# Residue-level notes on a minibinder for a ketoacyl synthase domain protein

The chemical problem at this site is one of mixed character. Much of the target's surface here is greasy and aromatic, with Phe62, Phe68, Phe72, Phe86 and Phe96 all within reach of a binder. Running through it is a strand, Gly108 to Ala112, whose backbone can pair with a strand from a partner. At one side, a helix presents leucines beside two acids, Asp123 and Asp128. A binder must cover the grease, satisfy the backbone and answer the charge, all at once.

The target is a beta-ketoacyl synthase N-terminal domain-containing protein from Pasteurellaceae, and the sequence shown may be one domain of it. Enzymes of this family join acyl units during fatty acid and polyketide synthesis.

Target sequence: MEVIAEFQVTEQLDDKTLRQRLKELGVDARRLSRFTQLALLGALNLREFVNGESAVYLGSNFNSPSKFYKMFNNLLQEHLPSPLDFMANINNAAVFQIAQSLDLQGAGIFLALEKHEMAKLFDLAELDLAPNQTALIGWVFEHPQQHQQDESCWWVVRGL

The binder is a 67-residue minibinder with three strands and a helix. Strand 1 lies along the target's strand, while helix 1 faces the target's leucines and acids.

Starting binder sequence: MSYYFVEVMIPSKDNPDAILFLTVFFNDDTGEIAYAVWFPNDPDPDERPELLERALELADKALEVLR

The two are predicted to dock like this:
């Protein structure tokens, strides 16, 4: 597997500026979470390196276990996921929005990881990519209080 | 007891509106799958078994690298 491009969001962006940058990139972000907006801002800067067959491998230190625990507990007790609880899980929404914005039809996946485990995204891509298939690999972190600690780091890789 | 999860999205190549979403919860202590749930964007995943097969394949690969 070969890394062919990389991009890191380095600016500290408030919500209004982030939405404006995405609008300039062709994305209406008014109904998207900040996490999804950070993901899009990173991934869209690599659009020239991907195509319709490209996959997306996204990871984050996701720190909202109460929403996932609520959904998981409902599944165990009631066997029915709430649509509102599912929509509140913004991580798969980021993968979906990247695929829609870049017109990708490859597989997408989100992994909940600690930052020091980020290499596992590359291990997964090495295991899953077909020869010559490109993929976006992303690490996104929305800091709960301090936007200057937000992260959106992206790579394009190609299977060998 | 700790639970981790992976979230998979498999678009159909024939119909861009047909997307399968799969979430797998697994027990971090044992490494075993505790529960899996999926939500087709298209009404019936049984009409597109290849999407579920691909989603399960990708989820298995993800769990392998997480173990």
């Amino acid at each position: 597997m070969e890394v062919i491009a990389e991009f890191q969001v380095t600016e500290q962006l408030d919500d209004k500026t982030l939405r404006q940058r995405l609008k300039e990139l062709g994305v209406d972000a008014r109904r998207l979470s900040r996490f999804t907006q950070l993901a899009l801002l990173g991934a869209l800067n690599l659009r020239e390196f991907v195509n319709g067959e490209s996959a997306v491998y996204l990871g984050s230190n996701f720190n909202s276990p109460s929403k996932f625990y609520k959904m998981f507990n409902n599944l165990l007790q009631e066997h029915l996921p709430s649509p509102l609880d599912f929509m509140a899980n913004i991580n798969n929404a980021a993968v979906f929005q990247i695929a829609q914005s870049l017109d990708l039809q490859g597989a997408g996946i989100f992994l909940a990881l600690e930052k020091h485990e980020m290499a596992k995204l590359f291990d997964l891509a090495e295991l899953d990519l077909a020869p010559n298939q490109t993929a976006l690999i992303g690490w996104v972190f929305e800091h709960p209080q301090q936007h200057q600690q937000d992260e959106s780091c992206w790579w394009v890789v190609r299977g060998l | 007891m700790s639970y981790y999860f992976v979230e998979v999205m498999i678009p159909s190549k024939d119909n861009p509106d047909a997307i399968l979403f799969l979430t797998v919860f697994f027990n971090d202590d044992t490494g075993e799958i505790a529960y899996a749930v999926w939500f087709p964007n298209d009404p019936d995943p049984d009409e597109r078994p290849e999407l579920l097969e691909r989603a399960l394949e990708l989820a298995d690969k993800a769990l392998e690298v997480l173990r």

Every structure and every binding outcome below is computed; none has been measured. Each mutant is compared with the working design, meaning the best binder found up to that point.

## 1. p.Ile19Met + p.Arg54Val

With p.Ile19Met + p.Arg54Val applied, binding to the target is presumably reduced, and the working design stays as it is. Ile19, on binder strand 2, rests against target Phe96, and methionine keeps that contact. Arg54, on the binder helix, forms a salt bridge with target Asp128; valine makes no steady contact there. Binder Phe5 also loses target Phe110, while Val65 gains Lys120. The missing positive charge opposite an acid is a plausible cause, though the two mutations are not separated.

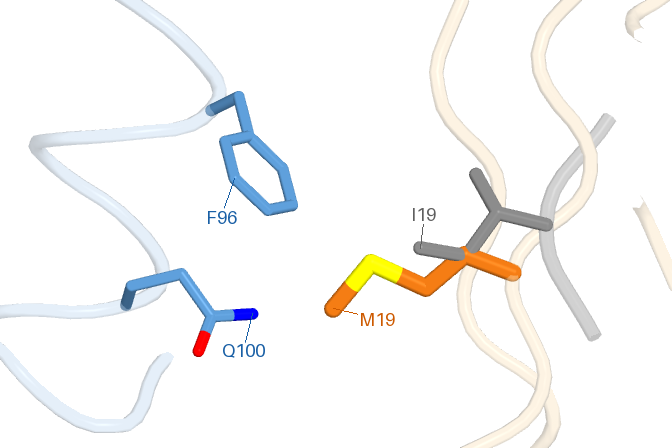
Close-up of p.Ile19Met with target residues Phe96 and Gln100; the old side chain is gray, the new one orange and the target blue. Dashes in these pictures mark polar contacts in a single prediction; some don't hold up in repeat predictions, and the text doesn't count them.

## 2. p.Leu58Met + p.Lys61Tyr

Binding affinity following p.Leu58Met + p.Lys61Tyr turns out much lower in the prediction, so neither mutation is kept. Both residues sit on the binder helix. Met58 retains Leu58's contacts with target Ile109 and Asp128 and adds Ala107. Tyr61 still touches target Leu127 and Asp128, but the salt bridge that Lys61 made to Asp128 is gone, and binder Glu57 now lies near that same acid. Tyrosine cannot offset a negative charge as lysine does, which probably contributes to the large loss.

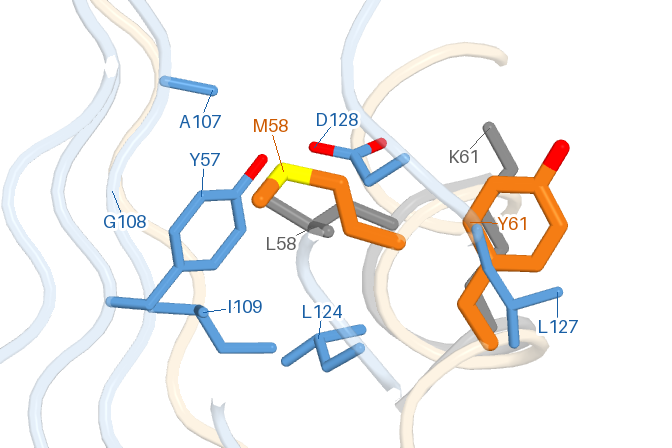
Close-up of p.Leu58Met + p.Lys61Tyr with target residues Tyr57, Ala107, Gly108, Ile109, Leu124, Leu127 and Asp128.

## 3. p.Lys13Ser

Due to p.Lys13Ser, the interaction is predicted to be essentially undisturbed, and the working design does not change. Lys13 lies in a binder loop and forms a salt bridge with target Glu53. The short, neutral serine reaches nothing steadily. A few hydrophobic contacts also drop out elsewhere, including the one between binder Phe5 and target Phe110. The prediction therefore suggests that the salt bridge to Glu53 adds little.

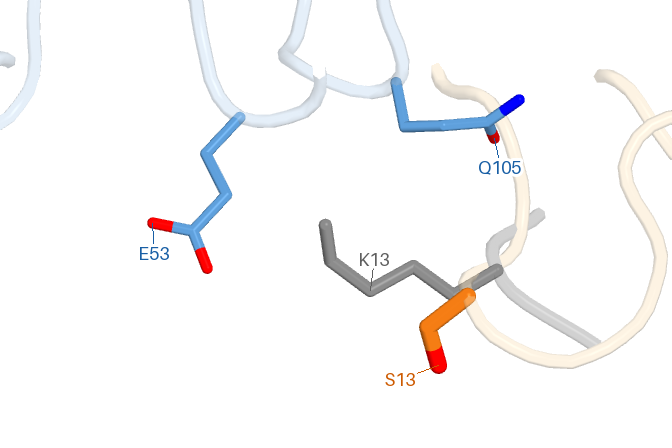
Close-up of p.Lys13Ser with target residues Glu53 and Gln105.

## 4. p.Lys13Arg

Assuming the binder acquires p.Lys13Arg, the complex with the target is expected to be less stable, and lysine remains in the working design. Arginine keeps the positive charge, yet in the model it makes no steady contact with target Glu53. Losing that salt bridge is an unlikely explanation by itself, because the serine mutant loses it too. Here, though, binder Tyr3 also lets go of target Phe72, and binder Glu7 loses its hydrogen bond to the backbone of target Asn92. Those losses may matter more, but the contacts do not show why arginine would cause them.

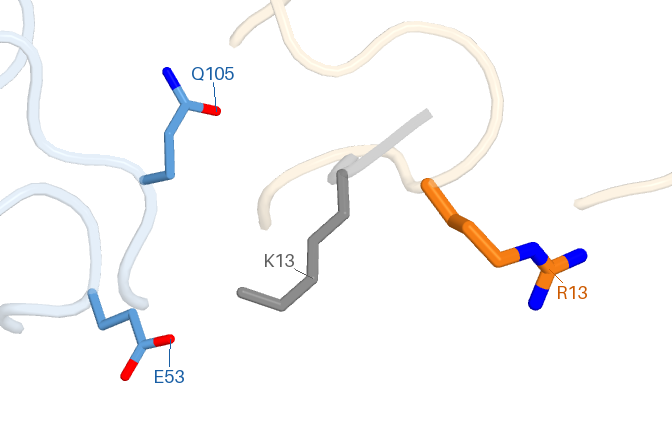
Close-up of p.Lys13Arg with target residues Glu53 and Gln105.

## 5. p.Arg54Phe + p.Glu64Phe

The short version for p.Arg54Phe + p.Glu64Phe: likely much worse binding, with the working design retained. Both positions are on the binder helix. Phe54 has no steady contact in place of Arg54's salt bridge with target Asp128. Glu64 touches nothing on the target beforehand, and Phe64 only grazes Leu127. An uncharged ring cannot pair with an aspartate, so the lost salt bridge is again a reasonable suspect, although the share owed to position 64 is unknown.

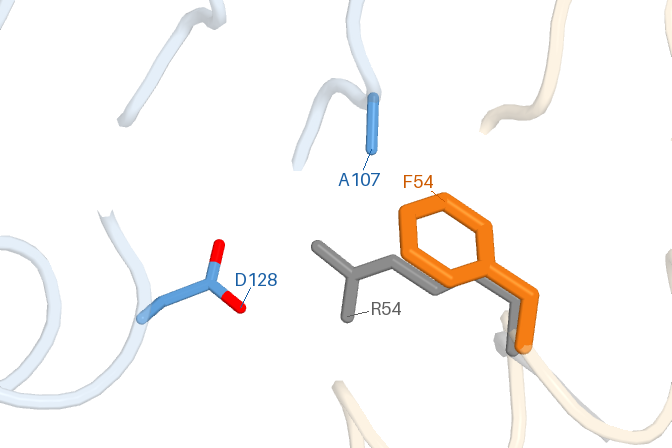
Close-up of p.Arg54Phe with target residues Ala107 and Asp128.

## 6. p.Phe5Tyr + p.Met9Asn

For p.Phe5Tyr + p.Met9Asn, predicted binding holds about steady versus the working design, which is left unaltered. Both residues are on binder strand 1. Tyr5 keeps target Phe68 and Phe110, gives up Phe62, and gains Ala112 and a hydrogen bond to Asn91. Asn9 trades Met9's contacts with target Val95 and Phe96 for a hydrogen bond to Asn92, while its backbone pairing with Gly108 persists. The new polar contacts may roughly pay for the hydrophobic ones given up.

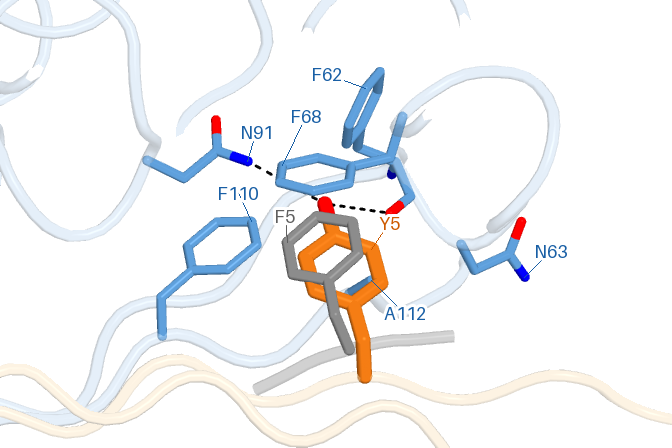
Close-up of p.Phe5Tyr with target residues Phe62, Asn63, Phe68, Asn91, Phe110 and Ala112.

## 7. p.Trp38Asp

With p.Trp38Asp applied, binding to the target is presumably enhanced, and the mutation is carried forward into the working design. Trp38 sits on binder strand 3 and has no steady contact with the target. Asp38 does little more, just reaching target Phe86. Elsewhere, binder Phe5 gains Met71 and a backbone-to-backbone hydrogen bond with target Ala112, while binder Tyr35 loses Leu75. Removing a large aromatic side chain that the target was not using may help, but the direct contacts at position 38 hardly account for the gain.

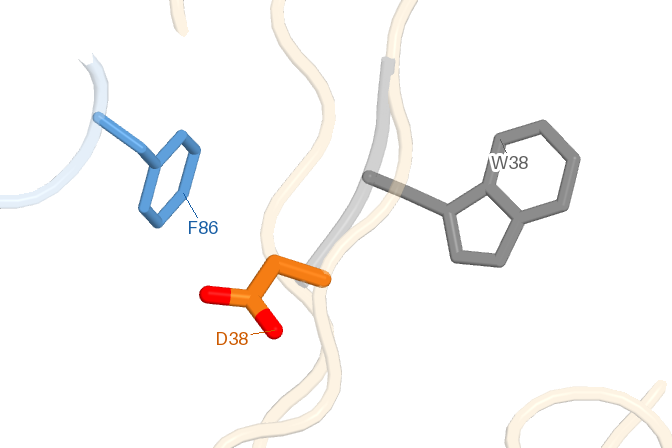
Close-up of p.Trp38Asp with target residue Phe86, the old binder laid onto the new pose.

## 8. p.Phe5Tyr

Binding affinity following p.Phe5Tyr turns out about unchanged by prediction, and phenylalanine stays. This is the strand 1 mutation from mutant 6, now alone and beside Asp38. Tyr5 still packs against target Phe68, Phe110 and Ala112, exchanges Met71 for Phe62, and keeps the backbone pairing with Ala112. The two side chains share an aromatic ring, which fits the similar result.

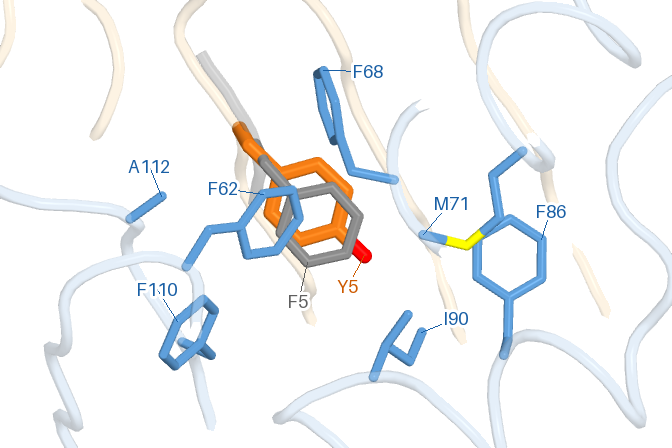
Close-up of p.Phe5Tyr with target residues Phe62, Phe68, Met71, Phe86, Ile90, Phe110 and Ala112.

## 9. p.Pro11His + p.Phe25Leu

Due to p.Pro11His + p.Phe25Leu, the interaction is expected to be more or less undisturbed, and neither mutation is adopted. Pro11, near the end of binder strand 1, touches target Gln105, and so does His11. On strand 2, Phe25 covers target Phe68, Met71, Phe72 and Leu75, whereas the smaller Leu25 keeps only Phe72. So much lost contact without a clear penalty suggests that this patch contributes modestly, unless histidine is compensating.

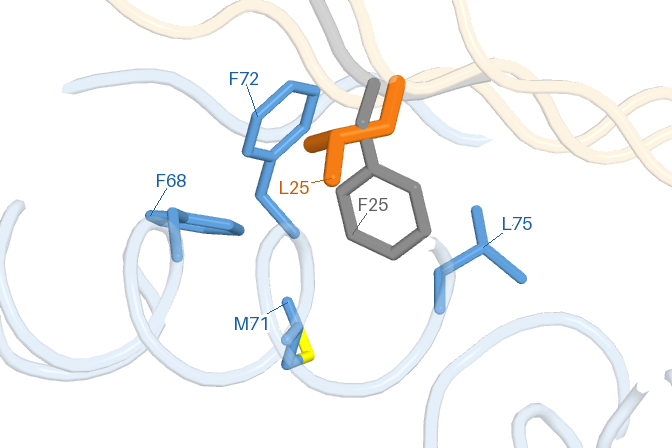
Close-up of p.Phe25Leu with target residues Phe68, Met71, Phe72 and Leu75.

## 10. p.Glu7Arg

Assuming the binder acquires p.Glu7Arg, the complex with the target should be about as stable as before, and glutamate is retained. Glu7 is on binder strand 1, where its side chain hydrogen-bonds to the backbone of target Asn92. Arg7 loses that bond but packs against Ala88 and Asn92. The backbone pairing with target Phe110 survives the swap, which may be why reversing the charge costs so little.

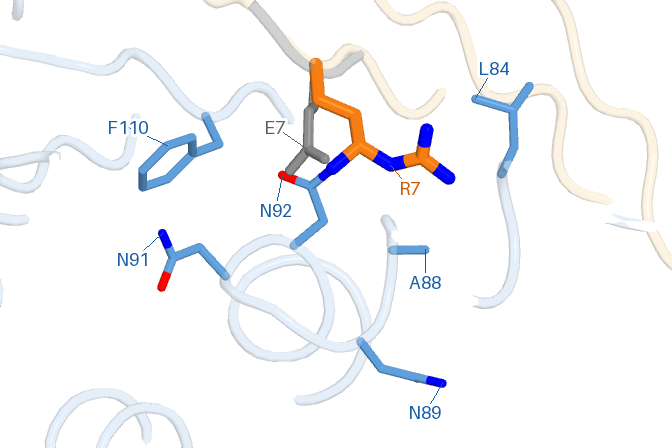
Close-up of p.Glu7Arg with target residues Leu84, Ala88, Asn89, Asn91, Asn92 and Phe110.

## 11. p.Glu7Arg + p.Phe25Tyr

The short version for p.Glu7Arg + p.Phe25Tyr: likely no real change, and the working design stands. This time Arg7 keeps only its backbone pairing with target Phe110. Tyr25 holds all four of Phe25's contacts, with target Phe68, Met71, Phe72 and Leu75. Binder Tyr3 and Phe5 both gain Phe62, though Phe5 loses Phe68 and Met71. A tyrosine ring is close in size to phenylalanine's, consistent with the preserved packing.

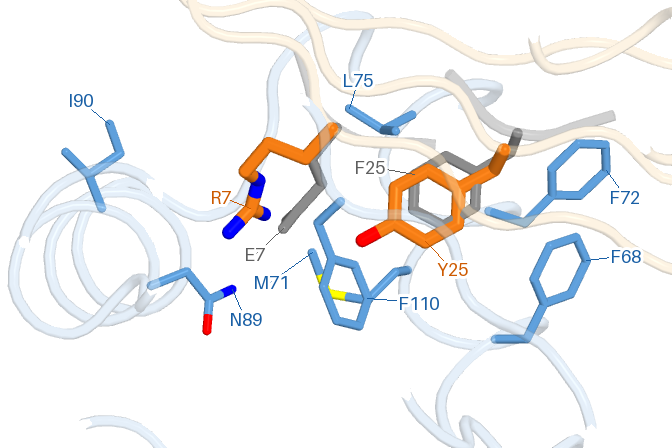
Close-up of p.Glu7Arg + p.Phe25Tyr with target residues Phe68, Met71, Phe72, Leu75, Asn89, Ile90 and Phe110.

## 12. p.Phe21Arg + p.Tyr35Phe

For p.Phe21Arg + p.Tyr35Phe, predicted binding improves over the working design, and both mutations are carried forward. Phe21, on binder strand 2, packs against target Phe86, Asn92 and Phe96. Arg21 instead lies against Met87 and Ile90 and hydrogen-bonds to the backbone of Ala88. On strand 3, Tyr35 grazes target Leu75, and Phe35 grazes Pro83. The pose also shifts: binder Phe5 gains Phe62, Met9 gains Ala93, and the backbone of Pro16 hydrogen-bonds to target Gln100. Arginine's ability to combine packing with a polar contact may help, but the pair is untested separately.

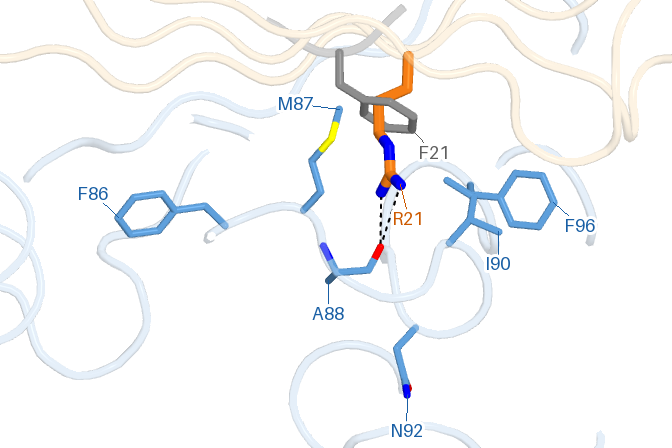
Close-up of p.Phe21Arg with target residues Phe86, Met87, Ala88, Ile90, Asn92 and Phe96.

## 13. p.Phe5Tyr + p.Pro11His

With p.Phe5Tyr + p.Pro11His applied, binding to the target is presumably reduced, so the working design keeps Phe5 and Pro11. Tyr5 loses target Phe62 but retains Phe110, Ala112 and the backbone pairing. His11 still touches Gln105. Farther off, binder Met9 loses Ala93, Pro16 loses its backbone hydrogen bond to Gln100, and Arg21 loses Ile90. These scattered losses fit a weaker complex, but this mutant alone cannot say which mutation brings them about.

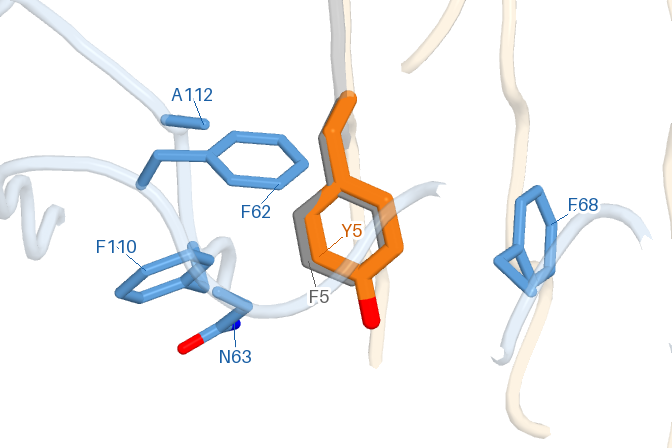
Close-up of p.Phe5Tyr with target residues Phe62, Asn63, Phe68, Phe110 and Ala112, the old binder laid onto the new pose.

## 14. p.Val8Leu + p.Arg21Met

Binding affinity following p.Val8Leu + p.Arg21Met turns out lower in the prediction, and both mutations are dropped. Leu8, on binder strand 1, still packs against target Ile109 as Val8 does. Met21 touches Phe86 and Met87 but lacks Arg21's hydrogen bond to the backbone of Ala88 and its contact with Ile90. The pose shifts as well, costing binder Met9, Phe25 and Asp38 one target contact each. Methionine's side chain cannot replace arginine's polar contact, a likely part of the loss, though Leu8 may share in it.

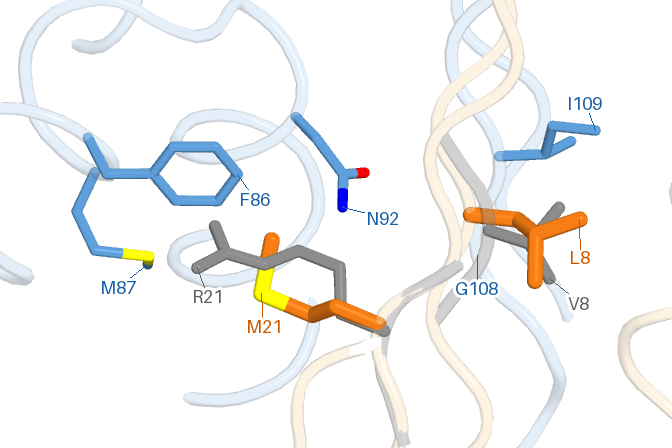
Close-up of p.Val8Leu + p.Arg21Met with target residues Phe86, Met87, Asn92, Gly108 and Ile109, the old binder laid onto the new pose.

## 15. p.Pro11His

Due to p.Pro11His, the interaction is predicted to be undermined, and proline remains in the working design. His11 keeps target Gln105 and even adds a hydrogen bond to the backbone of Leu104. Yet the three distant contacts lost in mutant 13 disappear again: Met9 with Ala93, the backbone of Pro16 with Gln100, and Arg21 with Ile90. Histidine alone is thus enough to produce that pattern in the model. Those losses may outweigh the local gain.

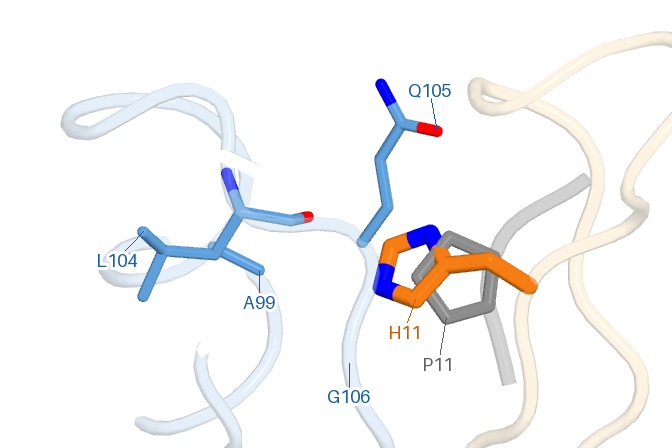
Close-up of p.Pro11His with target residues Ala99, Leu104, Gln105 and Gly106.

## 16. p.Phe25Glu + p.Ala34Thr

Assuming the binder acquires p.Phe25Glu + p.Ala34Thr, the complex with the target is expected to be about as stable as before, and the working design is unchanged. In the current pose, Phe25 packs against target Phe72, Pro81, Pro83 and Phe86, and Ala34, on strand 3, against Pro83. Neither Glu25 nor Thr34 makes a steady contact. Binder Phe5 also loses Phe62, and Asp38 loses Met87. The contacts alone would suggest a penalty, and they do not explain why none is predicted.

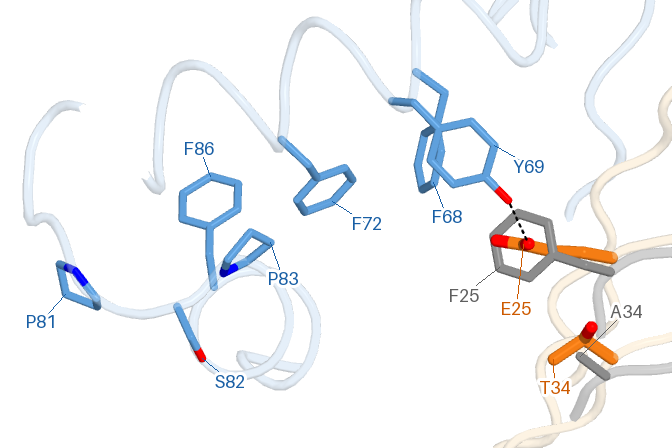
Close-up of p.Phe25Glu + p.Ala34Thr with target residues Phe68, Tyr69, Phe72, Pro81, Ser82, Pro83 and Phe86.

## The overall best design

The best design is the starting binder with p.Trp38Asp + p.Phe21Arg + p.Tyr35Phe. It is predicted to bind far better than the start, and its modelled interface is confident.

Final binder sequence: MSYYFVEVMIPSKDNPDAILRLTVFFNDDTGEIAFAVDFPNDPDPDERPELLERALELADKALEVLR

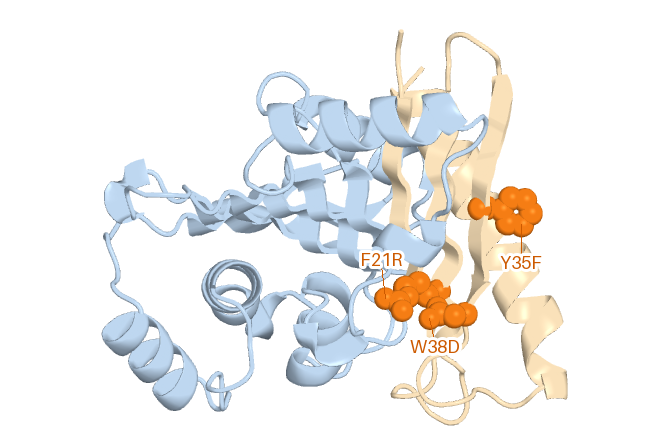
The whole final complex, with the target in pale blue, the binder in pale orange and the side chains that differ from the start as orange spheres.

## What this target wants from a binder

The predictions favor a strand that pairs with the target's Gly108, Phe110 and Ala112 through the backbone of binder residues 9, 7 and 5. Position 5 suits an aromatic side chain, and phenylalanine and tyrosine look interchangeable there when tested alone. Position 7 accepts glutamate or arginine, probably because its backbone does the steadier work. Proline is the safer choice at position 11: histidine is predicted to hurt in the later pose, although it passed without clear harm in the earlier one, alongside leucine at 25.

On the helix, the predictions favor basic side chains at positions 54 and 61, facing target Asp128. Each mutant that removes one is predicted to bind worse, two of them much worse, but a second mutation is always present. Leu58, Ala62 and Val65 supply the small and medium hydrophobic contacts around them.

On strand 2, arginine at position 21 looks favorable for reaching the backbone of Ala88 while packing on Met87 and Ile90, with the caveat that it was always tested beside another mutation. On strand 3, aspartate at position 38 is preferred to tryptophan.

What to avoid is uncharged replacements near Asp128 and large aromatics that find no partner on the target. Nor does a charge facing Glu53 guarantee a gain, since at position 13 serine matches lysine while arginine is predicted to be worse. Position 25 appears permissive, tolerating leucine, tyrosine and even glutamate, each in company with another mutation, so a broad hydrophobic contact there should not be assumed to carry the binding.